# Substitutions in a nanobody against RsfS

The target is the ribosomal silencing factor RsfS from Bacillota.

Target sequence: MDAGRVAQLAAQAVLEKKGIDPVILDLQGITLIADYFVIASGTSTVQVQAIAGRVEEILDAAGVELLHREGLEAARWVLLDYGAVVVHIFLEEERRFYDLERLWGDARRVAIESP

Starting nanobody, numbered sequentially along the chain: QVQLVETGGGLVQPGGSLRLSCTASGFSFSLMAMNWVRQAPGKGLEWLSGINPLNGDTYYADSVKGRFTISRDNAKNTLYLQMNSLQPDDTAVYFCAKPAYPGFDPDEDLNGIGYWGQGTQVTVSS

The two are predicted to dock like this:
Amino acid sequence: MDAGRVAQLAAQAVLEKKGIDPVILDLQGITLIADYFVIASGTSTVQVQAIAGRVEEILDAAGVELLHREGLEAARWVLLDYGAVVVHIFLEEERRFYDLERLWGDARRVAIESP
Amino acid sequence: QVQLVETGGGLVQPGGSLRLSCTASGFSFSLMAMNWVRQAPGKGLEWLSGINPLNGDTYYADSVKGRFTISRDNAKNTLYLQMNSLQPDDTAVYFCAKPAYPGFDPDEDLNGIGYWGQGTQVTVSS
């Protein structure tokens, strides 16, 4: 599946669980870490876990293999590594602290498509 | 599937230097904070140093600040610890460590460390 579509599916899963301010960053041409970051937050550890779980459900149903998952238990920063797409689900205060959007401020923001 | 392999330990005289390496696999090394810790004989685990993967900030315990330098090479999935001015009380098994989540907060101790390598022995003896 195209990496841009994977990023869109992940962002839509975030919105389904009422994730806050999902952003897709296009990292192509900027870094070799990934093609896209999907960044969002939740208001509680329970919501962060629910958002991450929904992303996994939708991408698994679409046949997209999860390579690595980090941080699910503490749910302060959950990282879902799909290779070309990396999904970051933060608690709100952790998102502001690590500030990935500022670190990658030159990345193009991709509009999230309506379902 | 996570593997961390430390190398570079050995016997060294007081005042000497060693460079430790840790090769990593089975996780998203470039996206994760990484740490060095040690365990001296008969003692608990001591956190030494950490490095944030994204902004490259480095952090050190007071006991090693100014003597040890952490660095990483993401292209080689390798973490390094340069150790200078070694003293007998630096004798320990040294481990590289992967946290349970991507972030690092030096004020929260190493309670979130999820995986360690097998370690490499450093012995400082006259």

Nothing here is measured; every structure and every outcome is a computed prediction.

## N52F

The first mutant changes N52 in the nanobody's CDR2, which only grazes target Y98. Judged against the starting design, N52F has a firmer predicted hold on the target and becomes the running best. The phenylalanine packs against Y98, suggesting that an aromatic ring covers this surface better than a small polar amide.

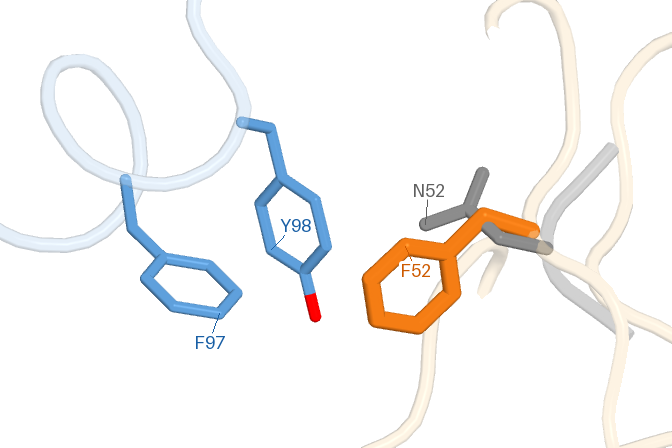
N52F near target F97 and Y98, with the old side chain gray, the new one orange and target residues blue. In every panel, a dashed line is a polar contact in that particular model; a bond that most other predictions lack is treated as absent in the text.

## S28T/P102L

S28 in CDR1 hydrogen-bonds to target D81, while P102 in CDR3 rests on target E70, W77 and L79. With S28T/P102L, predicted binding goes down sharply, and both substitutions are dropped. The mutant has no reliably modelled position on the target, so neither its contacts nor the share of each substitution can be read.

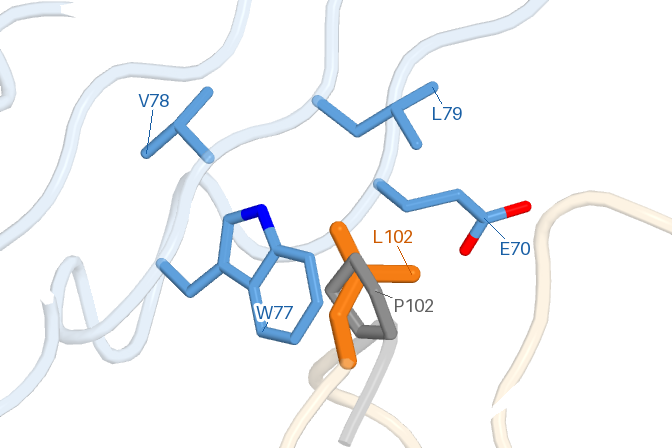
P102L with target E70, W77, V78 and L79.

## S28M

Here methionine replaces S28, the hydrogen-bond partner of target D81. The S28M form is predicted to perform worse than the running best, so serine stays. Methionine lies against target D81 and V86 without the hydrogen bond, and binder L54 loses contact with target L100. Nonpolar contact is probably a poor trade for a polar bond to a carboxylate.

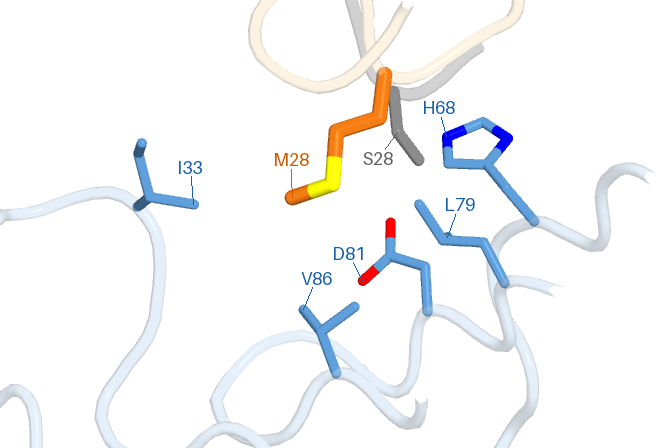
S28M with target I33, H68, L79, D81 and V86.

## K98Y/P102M

In CDR3, K98 forms a salt bridge with target E70, and P102 sits against target E70, W77 and L79. K98Y/P102M is predicted to be a far worse binder and is set aside. No dependable complex emerges. Tyrosine lacks the charge that pairs with E70, but that loss cannot be separated from the loss of proline.

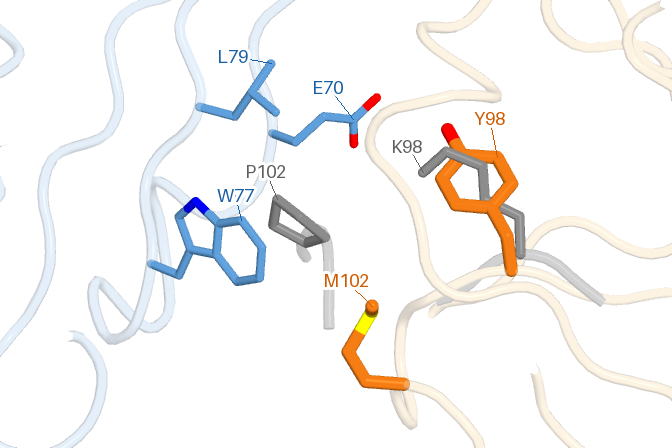
K98Y/P102M laid onto the earlier design's pose, with target E70, W77 and L79.

## F104P

F104 in CDR3 hydrogen-bonds through its backbone to target Y98. If F104P is introduced, the predicted verdict is impaired binding, so phenylalanine remains. Proline hardly reaches Y98. Binder L54 gains contact with target I33, but binder G26, L31 and E108 lose their links to target H68, F37 and R76, respectively. Proline restricts the backbone and has no amide hydrogen, and either feature could disturb the loop's fit.

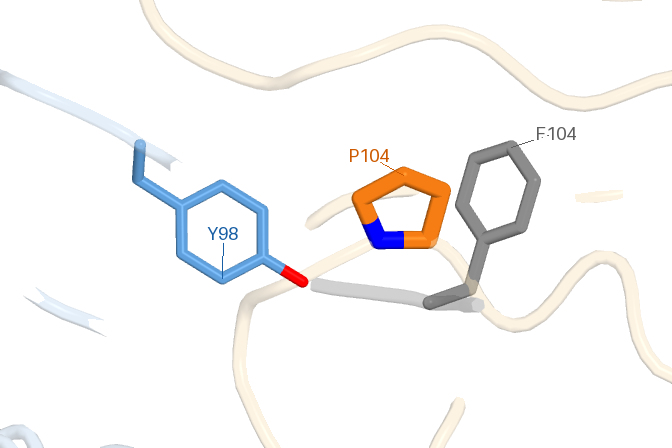
F104P with target Y98.

## G26H

G26 in CDR1 makes a backbone hydrogen bond to target H68. Compared with the running best, the modelled hold of G26H is neither firmer nor looser, and it is not carried forward. Histidine merely brushes H68, which suggests that the lost bond contributes little.

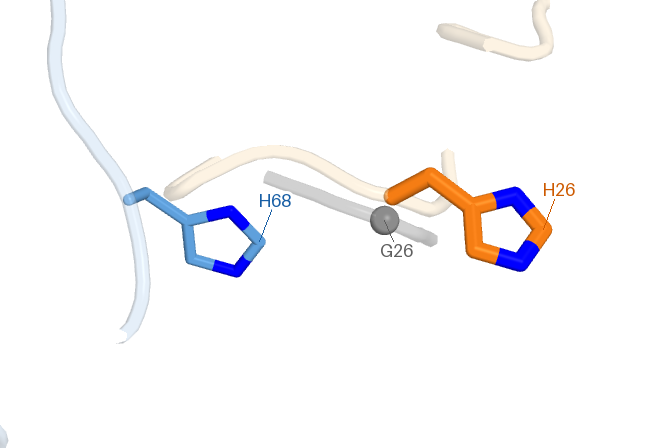
G26H with target H68.

## L54Y

L54 in CDR2 lies against the target's helical residues L100, L103 and W104. With L54Y, predicted binding goes up, and the substitution joins N52F in the running best. Tyrosine keeps those contacts and also reaches target I33, F37 and W77, so the larger ring probably fills this hydrophobic patch more completely.

Elsewhere, binder F52 gains contact with target L100, and binder Y101 hydrogen-bonds to target Y98. These gains apparently outweigh the loss of the links from binder G26 and L31 to target H68 and F37.

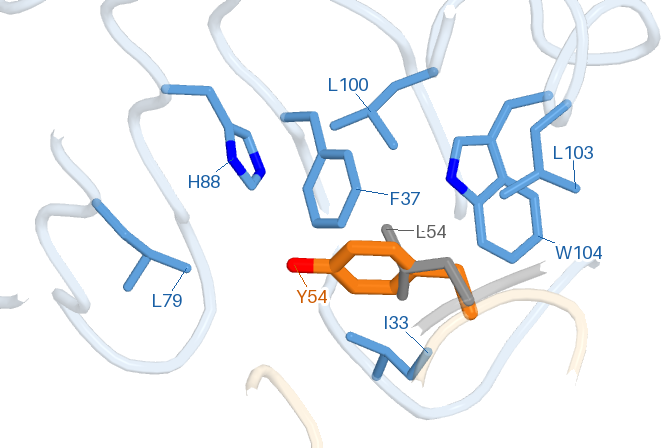
L54Y with target I33, F37, L79, H88, L100, L103 and W104.

## Y101W

Y101 in CDR3 leans on target W77 and hydrogen-bonds to target Y98. The Y101W form is computed to perform on a par with the running best, which keeps its tyrosine. Tryptophan packs against target R76, W77 and Y98, and this broader contact may offset the missing hydrogen bond.

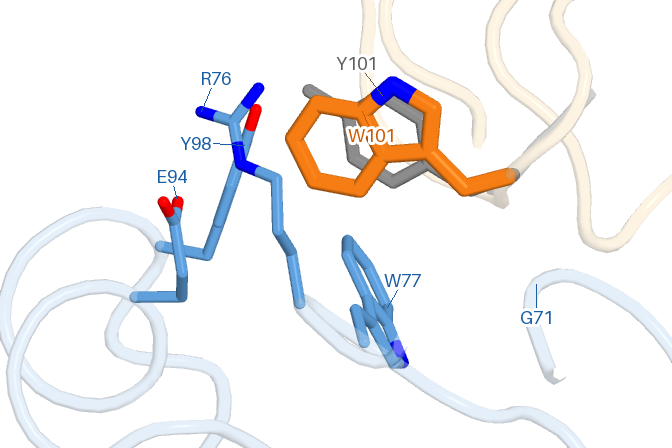
Y101W with target G71, R76, W77, E94 and Y98.

## E108D

E108 in CDR3 forms a salt bridge with target R76. E108D is predicted to be a roughly neutral change and is not adopted. The shorter aspartate makes no lasting contact with the target, so the bridge seems dispensable, as salt bridges exposed to water often are.

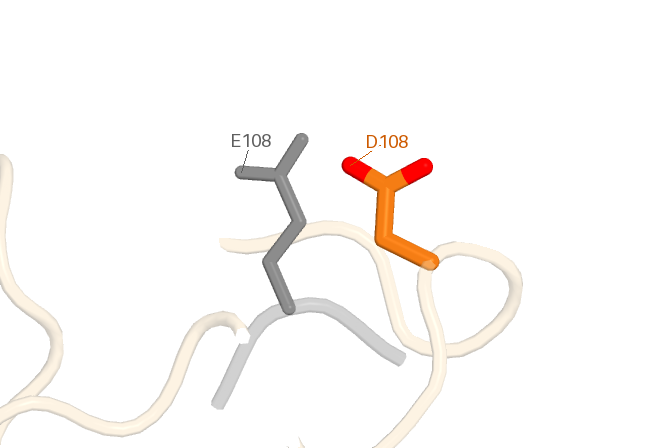
E108D, with the old binder laid onto the new pose and no target residue close enough to draw.

## F52S

F52 in CDR2 now touches target W77, Y98 and L100. If F52S is introduced, binding is expected to suffer, so phenylalanine stays. Serine has no stable contact with the target, and binder Y101 loses its hydrogen bond to target Y98. Both asparagine and serine trail phenylalanine here, pointing to a need for a large nonpolar surface.

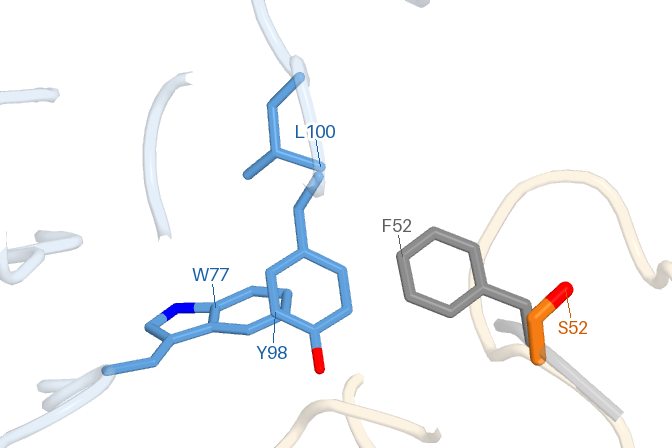
F52S with target W77, Y98 and L100.

## A100N/G112D

In CDR3, A100 shares a backbone-to-backbone hydrogen bond with target G71, while G112 has no consistent target contact. Judged against the running best, A100N/G112D has a firmer predicted hold, and both substitutions are carried forward. N100 keeps the same backbone bond, and D112 likewise finds no steady partner on the target. The contacts do not explain the gain, and neither substitution can be credited alone.

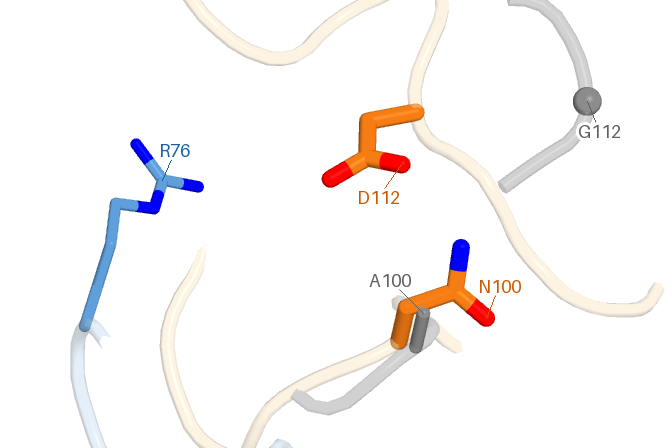
A100N/G112D with target R76.

## Y54S/P102M

Y54 in CDR2 covers target I33, F37, L100, L103 and W104, and P102 in CDR3 meets target E70, W77 and L79. With Y54S/P102M, predicted binding falls steeply, leaving the running best unchanged. The mutant cannot be placed on the target with confidence. Removing the aromatic ring and replacing the proline may each do harm, but their effects are entangled.

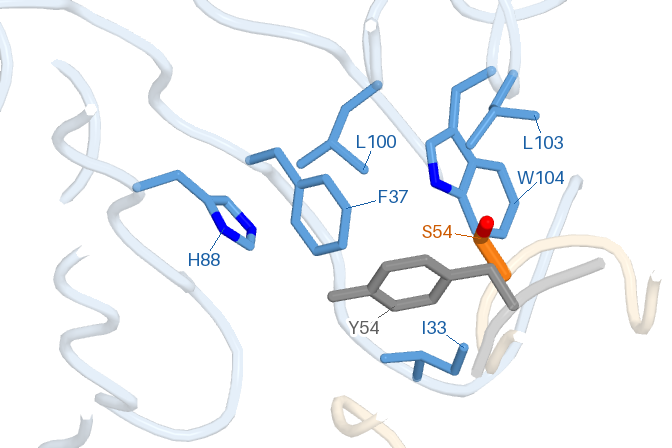
Y54S with target I33, F37, H88, L100, L103 and W104.

## F27Q

F27 in CDR1 makes only glancing contact with target H68 and E70. The F27Q form is predicted to perform worse than the running best and is discarded. Glutamine touches target L67, and other contacts shift. Binder L31 trades target L79 for I33, binder M32 loses target E70, and binder Y54 trades target I33 for W77 and H88. The phenylalanine may therefore matter mainly as a support for the shape of CDR1.

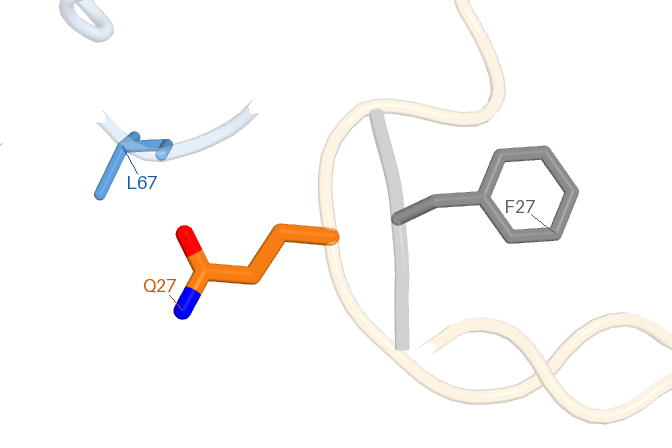
F27Q with target L67, the old binder laid onto the new pose.

## P102V

This mutant changes only P102, the CDR3 residue resting on target E70, W77 and L79. P102V is predicted to be a far worse binder, so proline is retained. Valine touches the same residues. Binder Y54 gains contact with target W77, while binder Y101 loses it and hydrogen-bonds to target E94. These shifts do not readily explain so large a drop; proline may supply a backbone shape that valine cannot hold.

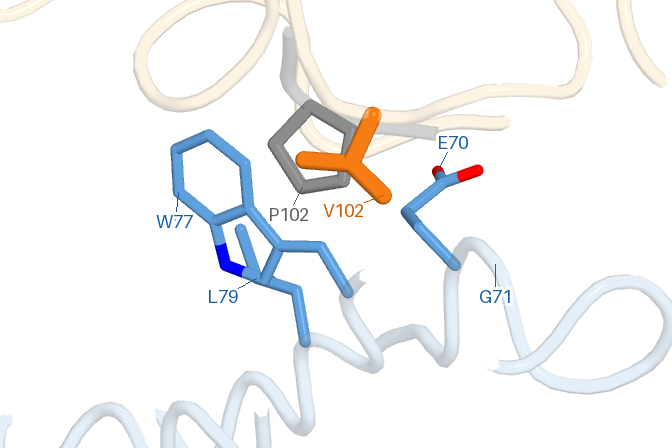
P102V with target E70, G71, W77 and L79.

## S28T/P102L on the current background

This pair returns on a running best that has since acquired L54Y and A100N/G112D. Binder S28 still bonds to target D81, and binder P102 still meets target E70, W77 and L79. If S28T/P102L is introduced, the predicted verdict is severe impairment, and it is again dropped.

Threonine keeps the D81 bond, while leucine keeps proline's partners and adds target V78. Binder Y54 gains target W77, but binder Y101 stops packing against target W77 and Y98 and bonds to target E94. The resemblance to P102V makes the loss of proline the likelier cause, although S28T is never tested alone.

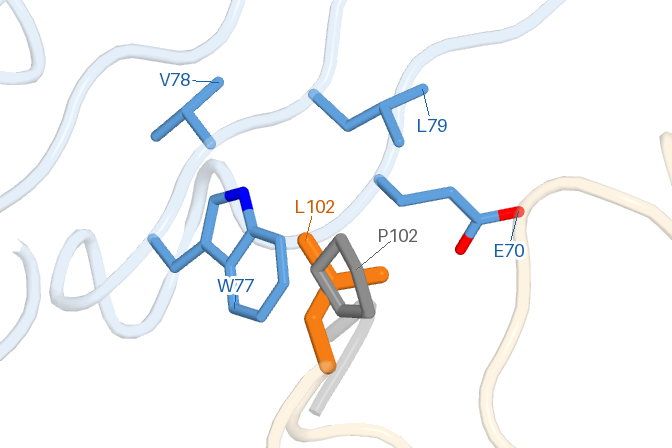
P102L with target E70, W77, V78 and L79.

## S28N/M32Y

In CDR1, S28 hydrogen-bonds to target D81 and M32 lies against target E70. Next to the running best, S28N/M32Y has a much looser predicted hold and is not kept. Asparagine bonds to the backbone of target I33 instead of D81, and tyrosine touches target E70 and L79. Binder S30 and L31 both gain target I33, and L31 also gains target F37. The added contacts may reflect a displaced loop rather than a better fit, and either substitution could be responsible.

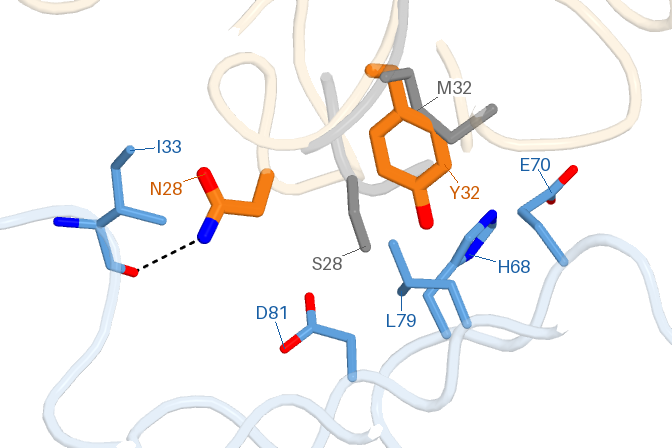
S28N/M32Y with target I33, H68, E70, L79 and D81.

## N52F/L54Y/A100N/G112D

The overall best carries these four substitutions. It is predicted to bind far better than the starting nanobody, and its interface is modelled with confidence.

Final sequence: QVQLVETGGGLVQPGGSLRLSCTASGFSFSLMAMNWVRQAPGKGLEWLSGIFPYNGDTYYADSVKGRFTISRDNAKNTLYLQMNSLQPDDTAVYFCAKPNYPGFDPDEDLNDIGYWGQGTQVTVSS

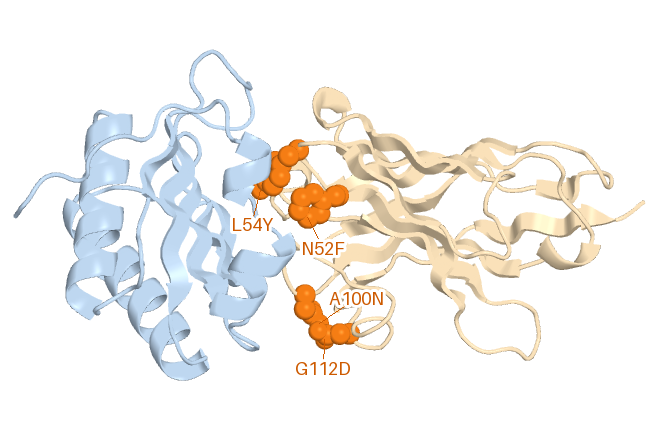
The whole final complex, with the target pale blue, the binder pale orange and the side chains that differ from the start as orange spheres.

## What RsfS wants from a binder

The predictions favor aromatic side chains in CDR2: F52 against target W77, Y98 and L100, and Y54 against target I33, F37, L100, L103 and W104. In CDR3 they favor proline at 102, over target E70, W77 and L79, with either tyrosine or tryptophan at 101. N100 and D112 are favored as a pair, for reasons the contacts leave open.

Polar links accompany this packing. A small hydroxyl side chain at binder position 28 suits target D81, and the backbones of binder N100 and F104 bond to target G71 and Y98. Binder K98 and D109 pair with target E70 and R76, though neither is tested alone.

The predictions argue against replacing P102, putting a small polar residue at 52, methionine at 28 or proline at 104, and exchanging F27 for glutamine. Extra contacts alone are a poor guide, since several mutants add them and are still predicted to bind worse.